Q: The target is a peptidase inhibitor from Streptomyces, with this sequence: MRFTRIAVVASTLALAGGGMVATAGSAQAAKSDCPKTYLCSWAVPSFVGTPGKVAGNNSNLRQYTKFANSRSMYNNGTSCSVRVWSGTYQTGSSVVFKIGYQLSETKNSVLKNGAGSNRWC

The starting design is a 63-residue minibinder: MTLEEPVARLRDDMRRHRRAGLPPSDFTREDLEALAALPGPVSRRAYQELLALVDEDERRRAA

In silico complex, binder last:
Amino acid sequence: MRFTRIAVVASTLALAGGGMVATAGSAQAAKSDCPKTYLCSWAVPSFVGTPGKVAGNNSNLRQYTKFANSRSMYNNGTSCSVRVWSGTYQTGSSVVFKIGYQLSETKNSVLKNGAGSNRWC
Amino acid sequence: MTLEEPVARLRDDMRRHRRAGLPPSDFTREDLEALAALPGPVSRRAYQELLALVDEDERRRAA
């Protein structure tokens, strides 16, 4: 069994483990932490943890650990879809995220090895 | 590597970014704990390797 070992003792610190749920901060760092007009990516499936976030078009998302190692991704844009490529500079395979689209697990998608670039509209 | 490829890939990516002189990553201790809480398989060794990388990046950001 995998167990978070940091200060979960006696449920006193806000860490996972024997019933202390203040690590709920990680679980609550869900999609609501993604600002409107942003594309957001988590290094954990199901939007757990804190998102990396980008606005605008980016030719090299692989400089950002949470995009290069994406496990979930959310388009919180308000105006148009965003296309996300696996490679930098719009290379490799791509997928289009319509407004509000949520990908809770990248491992069965073209983004299984992370995201390299994006372009809105 | 006895762990799922995504964890090894993350570790290797963080090491590669450090060698390339890129800014400290935004992968945090909170993110590591969330990853480690998944059912299955962040091994004790992988956790410690990632924690060391995270701690160094946090020190670099705090300086």
């Amino acid at each position: 069994m995998r167990f978070t070992r940091i200060a979960v003792v006696a449920s006193t610190l806000a860490l996972a483990g024997g019933g202390m749920v203040a690590t709920a901060g990680s679980a609550q760092a869900a999609k609501s932490d993604c600002p409107k007009t942003y594309l957001c990516s988590w290094a954990v499936p199901s939007f757990v943890g804190t998102p990396g976030k980008v606005a605008g078009n980016n030719s090299n998302l692989r400089q950002y650990t949470k995009f290069a190692n994406s496990r979930s991704m959310y388009n919180n844009g308000t105006s148009c879809s965003v296309r996300v490529w696996s490679g930098t500079y719009q290379t490799g395979s791509s997928v289009v995220f319509k407004i509000g689209y949520q990908l809770s697990e990248t491992k069965n998608s073209v983004l299984k090895n992370g995201a390299g670039s994006n372009r809105w509209c | 590597m006895t762990l799922e490829e995504p964890v090894a890939r993350l570790r290797d990516d963080m090491r590669r970014h450090r060698r390339a002189g890129l800014p400290p990553s935004d992968f945090t201790r909170e993110d590591l704990e969330a990853l480690a809480a998944l059912p299955g398989p962040v091994s004790r060794r992988a956790y410690q390797e990632l924690l060391a990388l995270v701690d160094e990046d946090e020190r670099r950001r705090a300086a």

Where do they meet?

A: The site spans target loops around Ala43 to Thr50, Asn69 and Asn113, along with helical residues including Arg62, Thr65 and Lys66. The binder faces it with its first two helices and adjoining loops. All structures and outcomes here are computed, not measured.

Q: What does tyrosine in place of Pro6 do in the binder's first helix?

A: It is predicted to stabilize the complex greatly, and this candidate becomes the running best. Proline only grazes the target's Arg71. Tyrosine lies against target Asn69 and Arg71 and hydrogen-bonds to the backbone of Ala43 and Asn69. The added reach probably helps, and removing proline may also suit the helix.

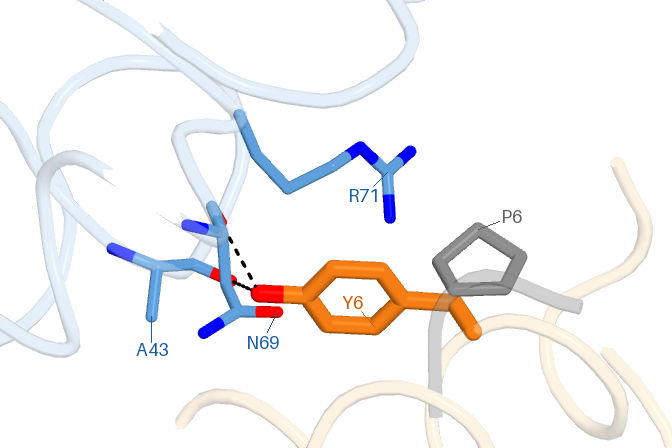
Tyrosine in place of Pro6, with the old side chain gray, the new one orange, and target Ala43, Asn69 and Arg71 blue. These views use one predicted model apiece and draw its polar contacts as dashes; the text goes by what most predictions agree on, which may be fewer bonds.

Q: And isoleucine in place of Met1, at the binder's tip?

A: That is predicted to destabilize the complex badly, so methionine stays. A faint touch on target Lys112 and Asn113 gives way to one on Lys107. Elsewhere, hydrogen bonds vanish from binder Arg9 to target Asn69 and from binder Ser25 to target Thr65, which may matter more.

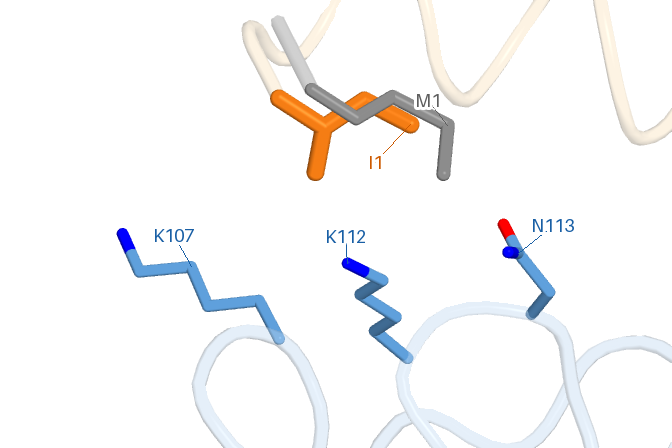
Isoleucine in place of Met1, with target Lys107, Lys112 and Asn113.

Q: What about phenylalanine in place of Met14, in the first helix?

A: Predicted stability is about the same, and the change is dropped. Either side chain just brushes target Thr65. Binder Arg9 gains a hydrogen bond to the backbone of target Lys112, and binder Phe27 meets Thr65, without evident benefit.

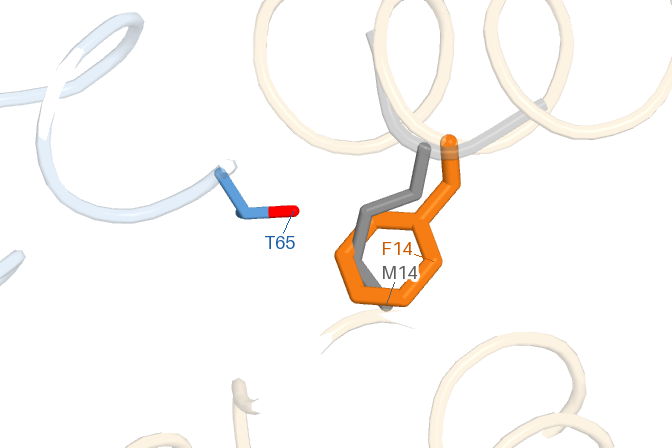
Phenylalanine in place of Met14, with target Thr65.

Q: How does alanine in place of Leu10 fare in that helix?

A: It is predicted to destabilize the complex sharply, so leucine remains. Leucine rests against target Asn69, which alanine's methyl group scarcely reaches. Other contacts rearrange, and binder Ser25 and Asp31 lose hydrogen bonds to target Thr65 and the Thr50 backbone, respectively. Leucine's bulk may help seat the whole binder.

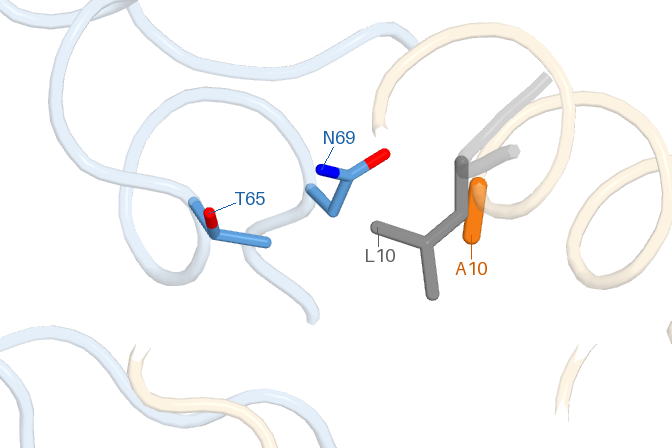
Alanine in place of Leu10, with target Thr65 and Asn69.

Q: In the second helix, what comes of tyrosine in place of Glu30?

A: This candidate is predicted to destabilize the complex severely and is set aside. Glutamate sits against target Thr50, but with tyrosine the binder cannot be placed reliably. The ring may fit poorly beside the target loop, though no dependable contacts confirm that.

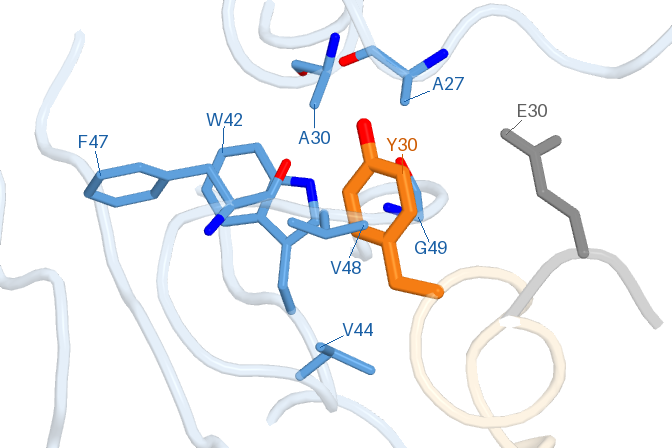
Tyrosine in place of Glu30, overlaid on the earlier design's pose, with target residues including Trp42, Val44, Phe47 and Val48.

Q: And next door, glutamate in place of Arg29?

A: The charge reversal is predicted to destabilize the complex, so arginine stays. Neither residue holds a steady contact with the target. Binder Ser25 loses its hydrogen bond to target Thr65, suggesting an indirect effect.

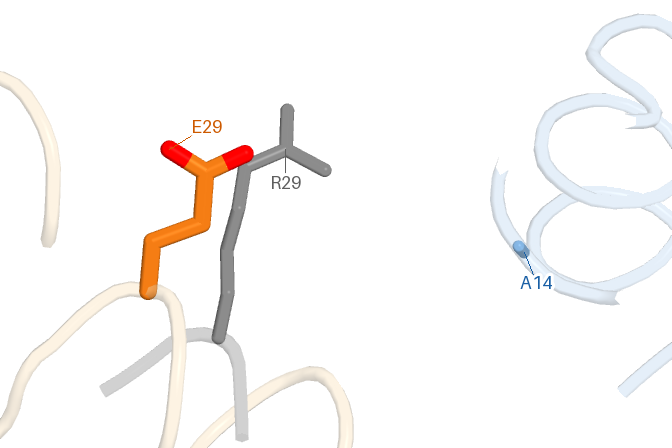
Glutamate in place of Arg29, with target Ala14.

Q: Back in the first helix, what about threonine in place of Asp13?

A: It is predicted to stabilize the complex substantially, and joins Tyr6 in the running best. Threonine keeps the hydrogen bond to target Asn69, though not aspartate's packing there, while binder His17 gains contact with target Tyr64. A neutral hydroxyl may cost less to shield from water than a charged carboxylate.

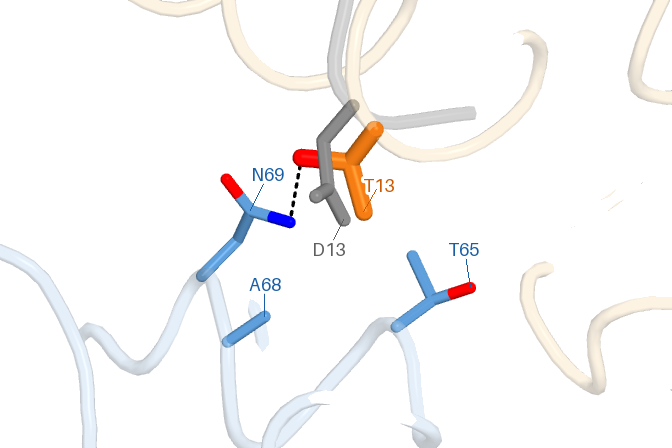
Threonine in place of Asp13, with target Thr65, Ala68 and Asn69.

Q: What does leucine in place of Tyr47 do in the third helix?

A: It leaves predicted stability essentially unchanged and is not kept. Neither side chain engages the target consistently, which probably explains the indifference.

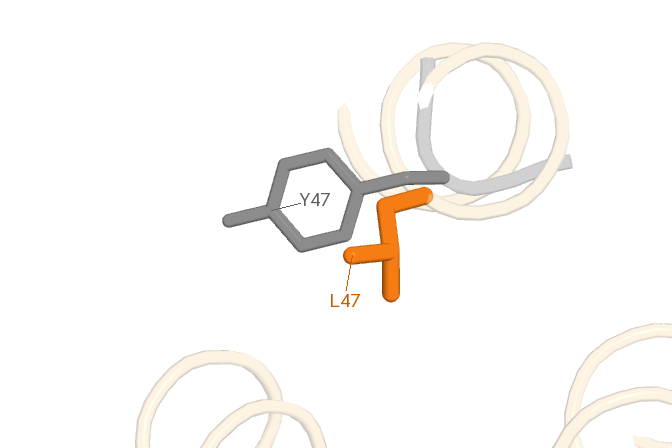
Leucine in place of Tyr47, with no target residue near enough to draw.

Q: How about glutamine in place of Tyr6?

A: The complex is predicted to be about as stable, so tyrosine stays. Glutamine still hydrogen-bonds to the backbone of target Ala43 and lies against Arg71. It gives up the target's Asn69 but adds a hydrogen bond to Arg71, perhaps an even trade. Binder Leu38 also slips off target Val44.

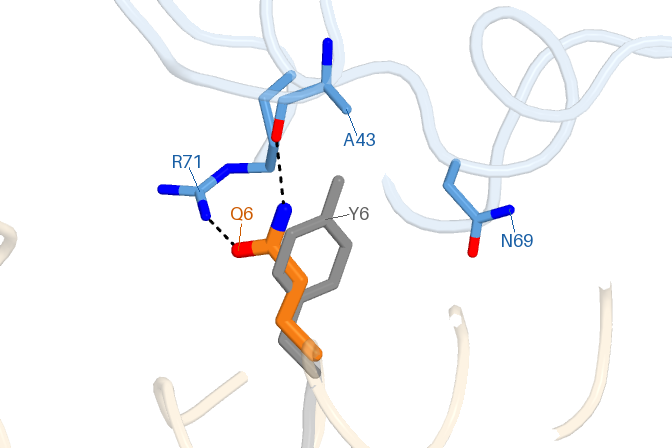
Glutamine in place of Tyr6, with target Ala43, Asn69 and Arg71.

Q: And valine in place of Ala34, in the second helix?

A: Valine is predicted to destabilize the complex and is dropped. It keeps alanine's contact with target Val44 and also reaches Val48. However, binder Asp31 loses its hydrogen bonds to target Thr50, and binder Leu38 leaves Val44. The branched side chain may wedge the helix away from the target loop.

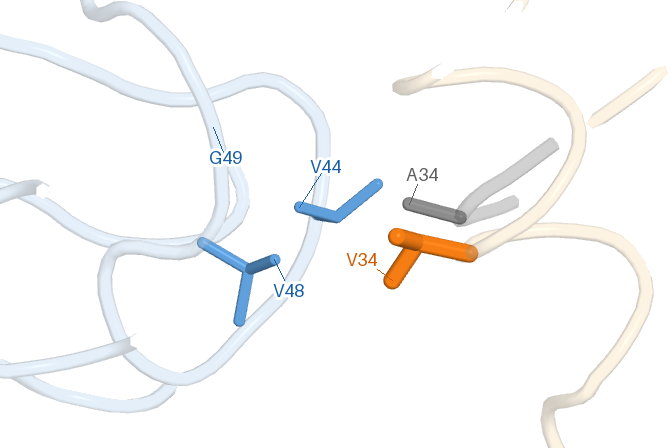
Valine in place of Ala34, with target Val44, Val48 and Gly49.

Q: What happens with serine in place of Thr2?

A: Predicted stability hardly moves, and threonine remains. Both are small hydroxyl residues, and neither makes lasting contact with the target from this opening loop.

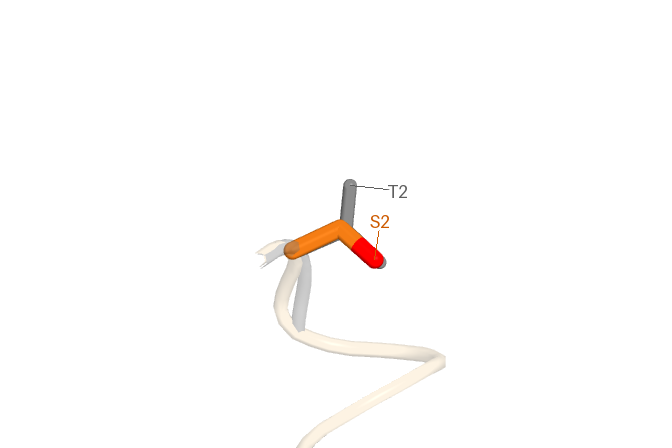
Serine in place of Thr2, with the old binder overlaid on the new pose and no target residue near enough to draw.

Q: And phenylalanine in place of Tyr6?

A: This candidate is predicted to match the running best, which stands. The ring still rests on target Asn69 and Arg71, while the backbone hydrogen bonds go with the hydroxyl. Those bonds therefore seem dispensable.

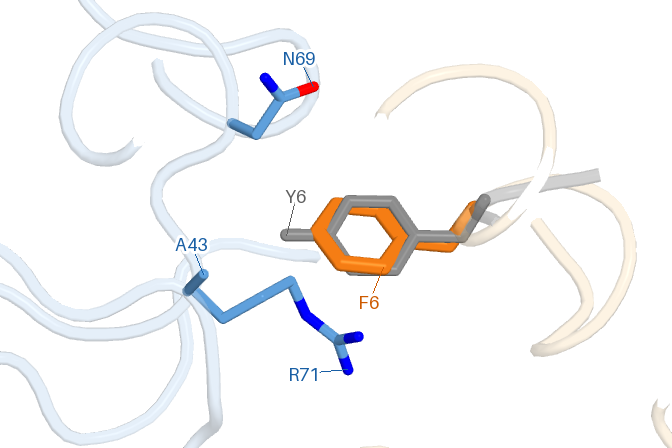
Phenylalanine in place of Tyr6, with target Ala43, Asn69 and Arg71.

Q: In the loop after the first helix, what about glutamine in place of Leu22?

A: It is predicted neither to stabilize nor to destabilize the complex, and leucine stays. Both lean on target Gln63, so that contact apparently needs no strongly hydrophobic partner. Binder His17 gains a hydrogen bond to the Gln63 backbone, and binder Glu30 meets target Gly49, to no clear advantage.

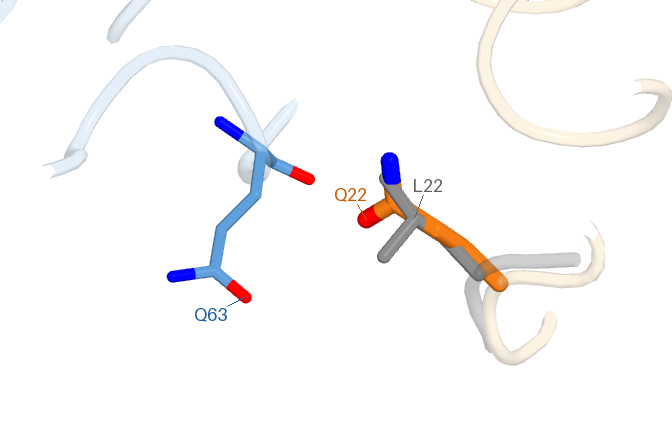
Glutamine in place of Leu22, with target Gln63.

Q: How does isoleucine in place of Met14 compare?

A: The prediction is about level, so the change is not carried forward. Isoleucine fits more closely against target Thr65 than methionine does, and binder Glu30 picks up contact with target Thr50. Closer packing here seems to add little.

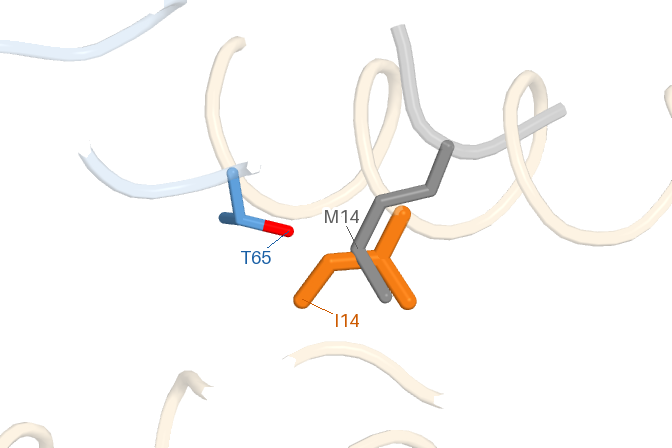
Isoleucine in place of Met14, with target Thr65.

Q: What about tryptophan in place of Tyr6?

A: Predicted stability is similar, and tyrosine is retained. The larger ring covers target Asn69 and Arg71 without tyrosine's hydrogen bonds. Since glutamine and phenylalanine also serve, the original gain plausibly comes from reaching Arg71, removing proline, or both.

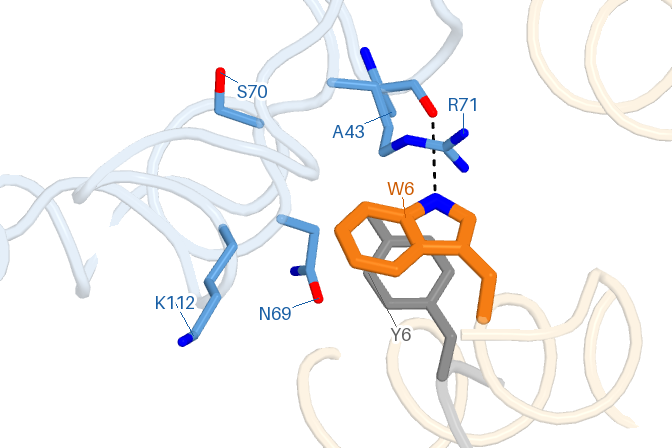
Tryptophan in place of Tyr6, with target Ala43, Asn69, Ser70, Arg71 and Lys112.

Q: In the second helix, what does asparagine in place of Asp31 do?

A: It is predicted to destabilize the complex greatly, so aspartate stays. Aspartate forms a salt bridge with target Lys66 and hydrogen-bonds to the side chain and backbone of target Thr50. With asparagine, no trustworthy arrangement emerges. The two are close in size, which points to the lost charge as the likely cause.

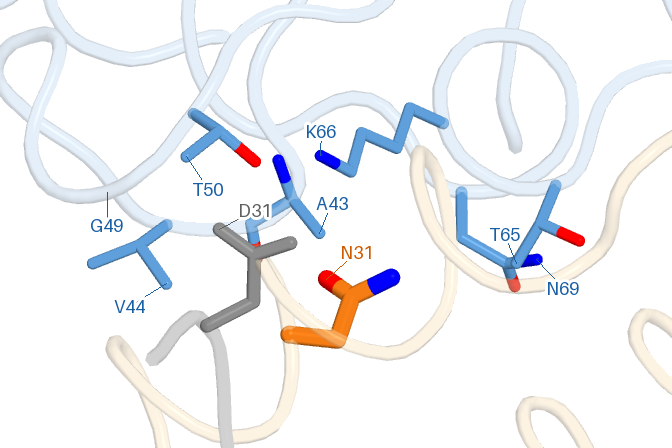
Asparagine in place of Asp31, overlaid on the earlier design's pose, with target residues including Gly49, Thr50 and Lys66.

Q: And glutamate in place of Asp31?

A: The complex is predicted to be about equally stable, and the running best is unchanged. Glutamate keeps the salt bridge to target Lys66 and the bond to the Thr50 backbone, trading the Thr50 side-chain bond for contact with target Gly49. Binder Ala34 and Leu38 lose touch with target Val44, while binder Ser25 settles against target Thr65. Charge appears to matter more than length.

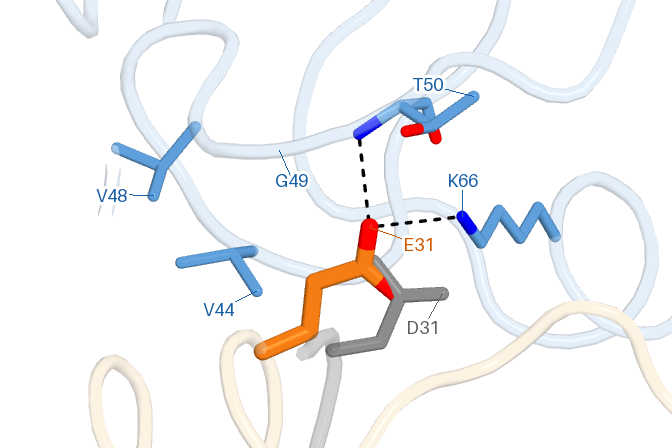
Glutamate in place of Asp31, with target Val44, Val48, Gly49, Thr50 and Lys66.

Q: What comes of serine in place of Met14?

A: No real shift in stability is predicted, and methionine stays. Serine gives up the glancing contact with target Thr65. With phenylalanine and isoleucine also neutral, this position seems to contribute little.

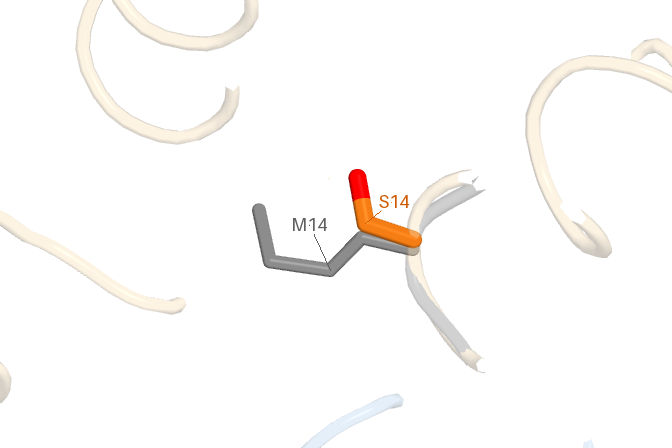
Serine in place of Met14, with the old binder overlaid on the new pose and no target residue near enough to draw.

Q: Which design is best overall?

A: The one with tyrosine in place of Pro6 and threonine in place of Asp13. Together they are predicted to stabilize the complex greatly relative to the start, and the interface is modelled with confidence. Its sequence is: MTLEEYVARLRDTMRRHRRAGLPPSDFTREDLEALAALPGPVSRRAYQELLALVDEDERRRAA

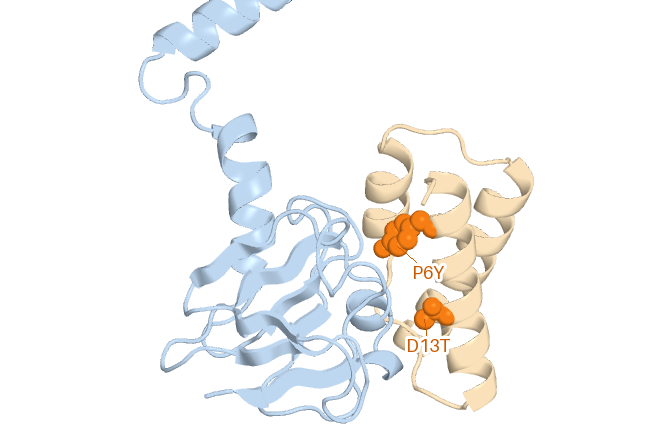
The whole final complex, with the target pale blue, the binder pale orange, and the changed side chains, Tyr6 and Thr13, as orange spheres.

Q: So what does this target want from a binder?

A: The predictions favor a first helix gathered around target Asn69. At binder position 6, they favor a side chain that reaches target Arg71, whether an aromatic or glutamine, over proline. They prefer leucine's bulk to alanine at position 10, and neutral, hydrogen-bonding threonine to aspartate at 13. Binder Arg9, His17, Ser25 and Asp26 add modelled hydrogen bonds, though no candidate tests them directly.

On the second helix, the predictions favor a negative charge at position 31, facing target Lys66, and a small residue at 34, where alanine joins binder Leu35 and Leu38 against target Val44. They disfavor asparagine at 31 and valine at 34, as well as tyrosine at 30, glutamate at 29 and isoleucine at 1, even though those last two positions make little or no contact. Binder positions 2, 14, 22 and 47 tolerate the changes tried, without predicted gain.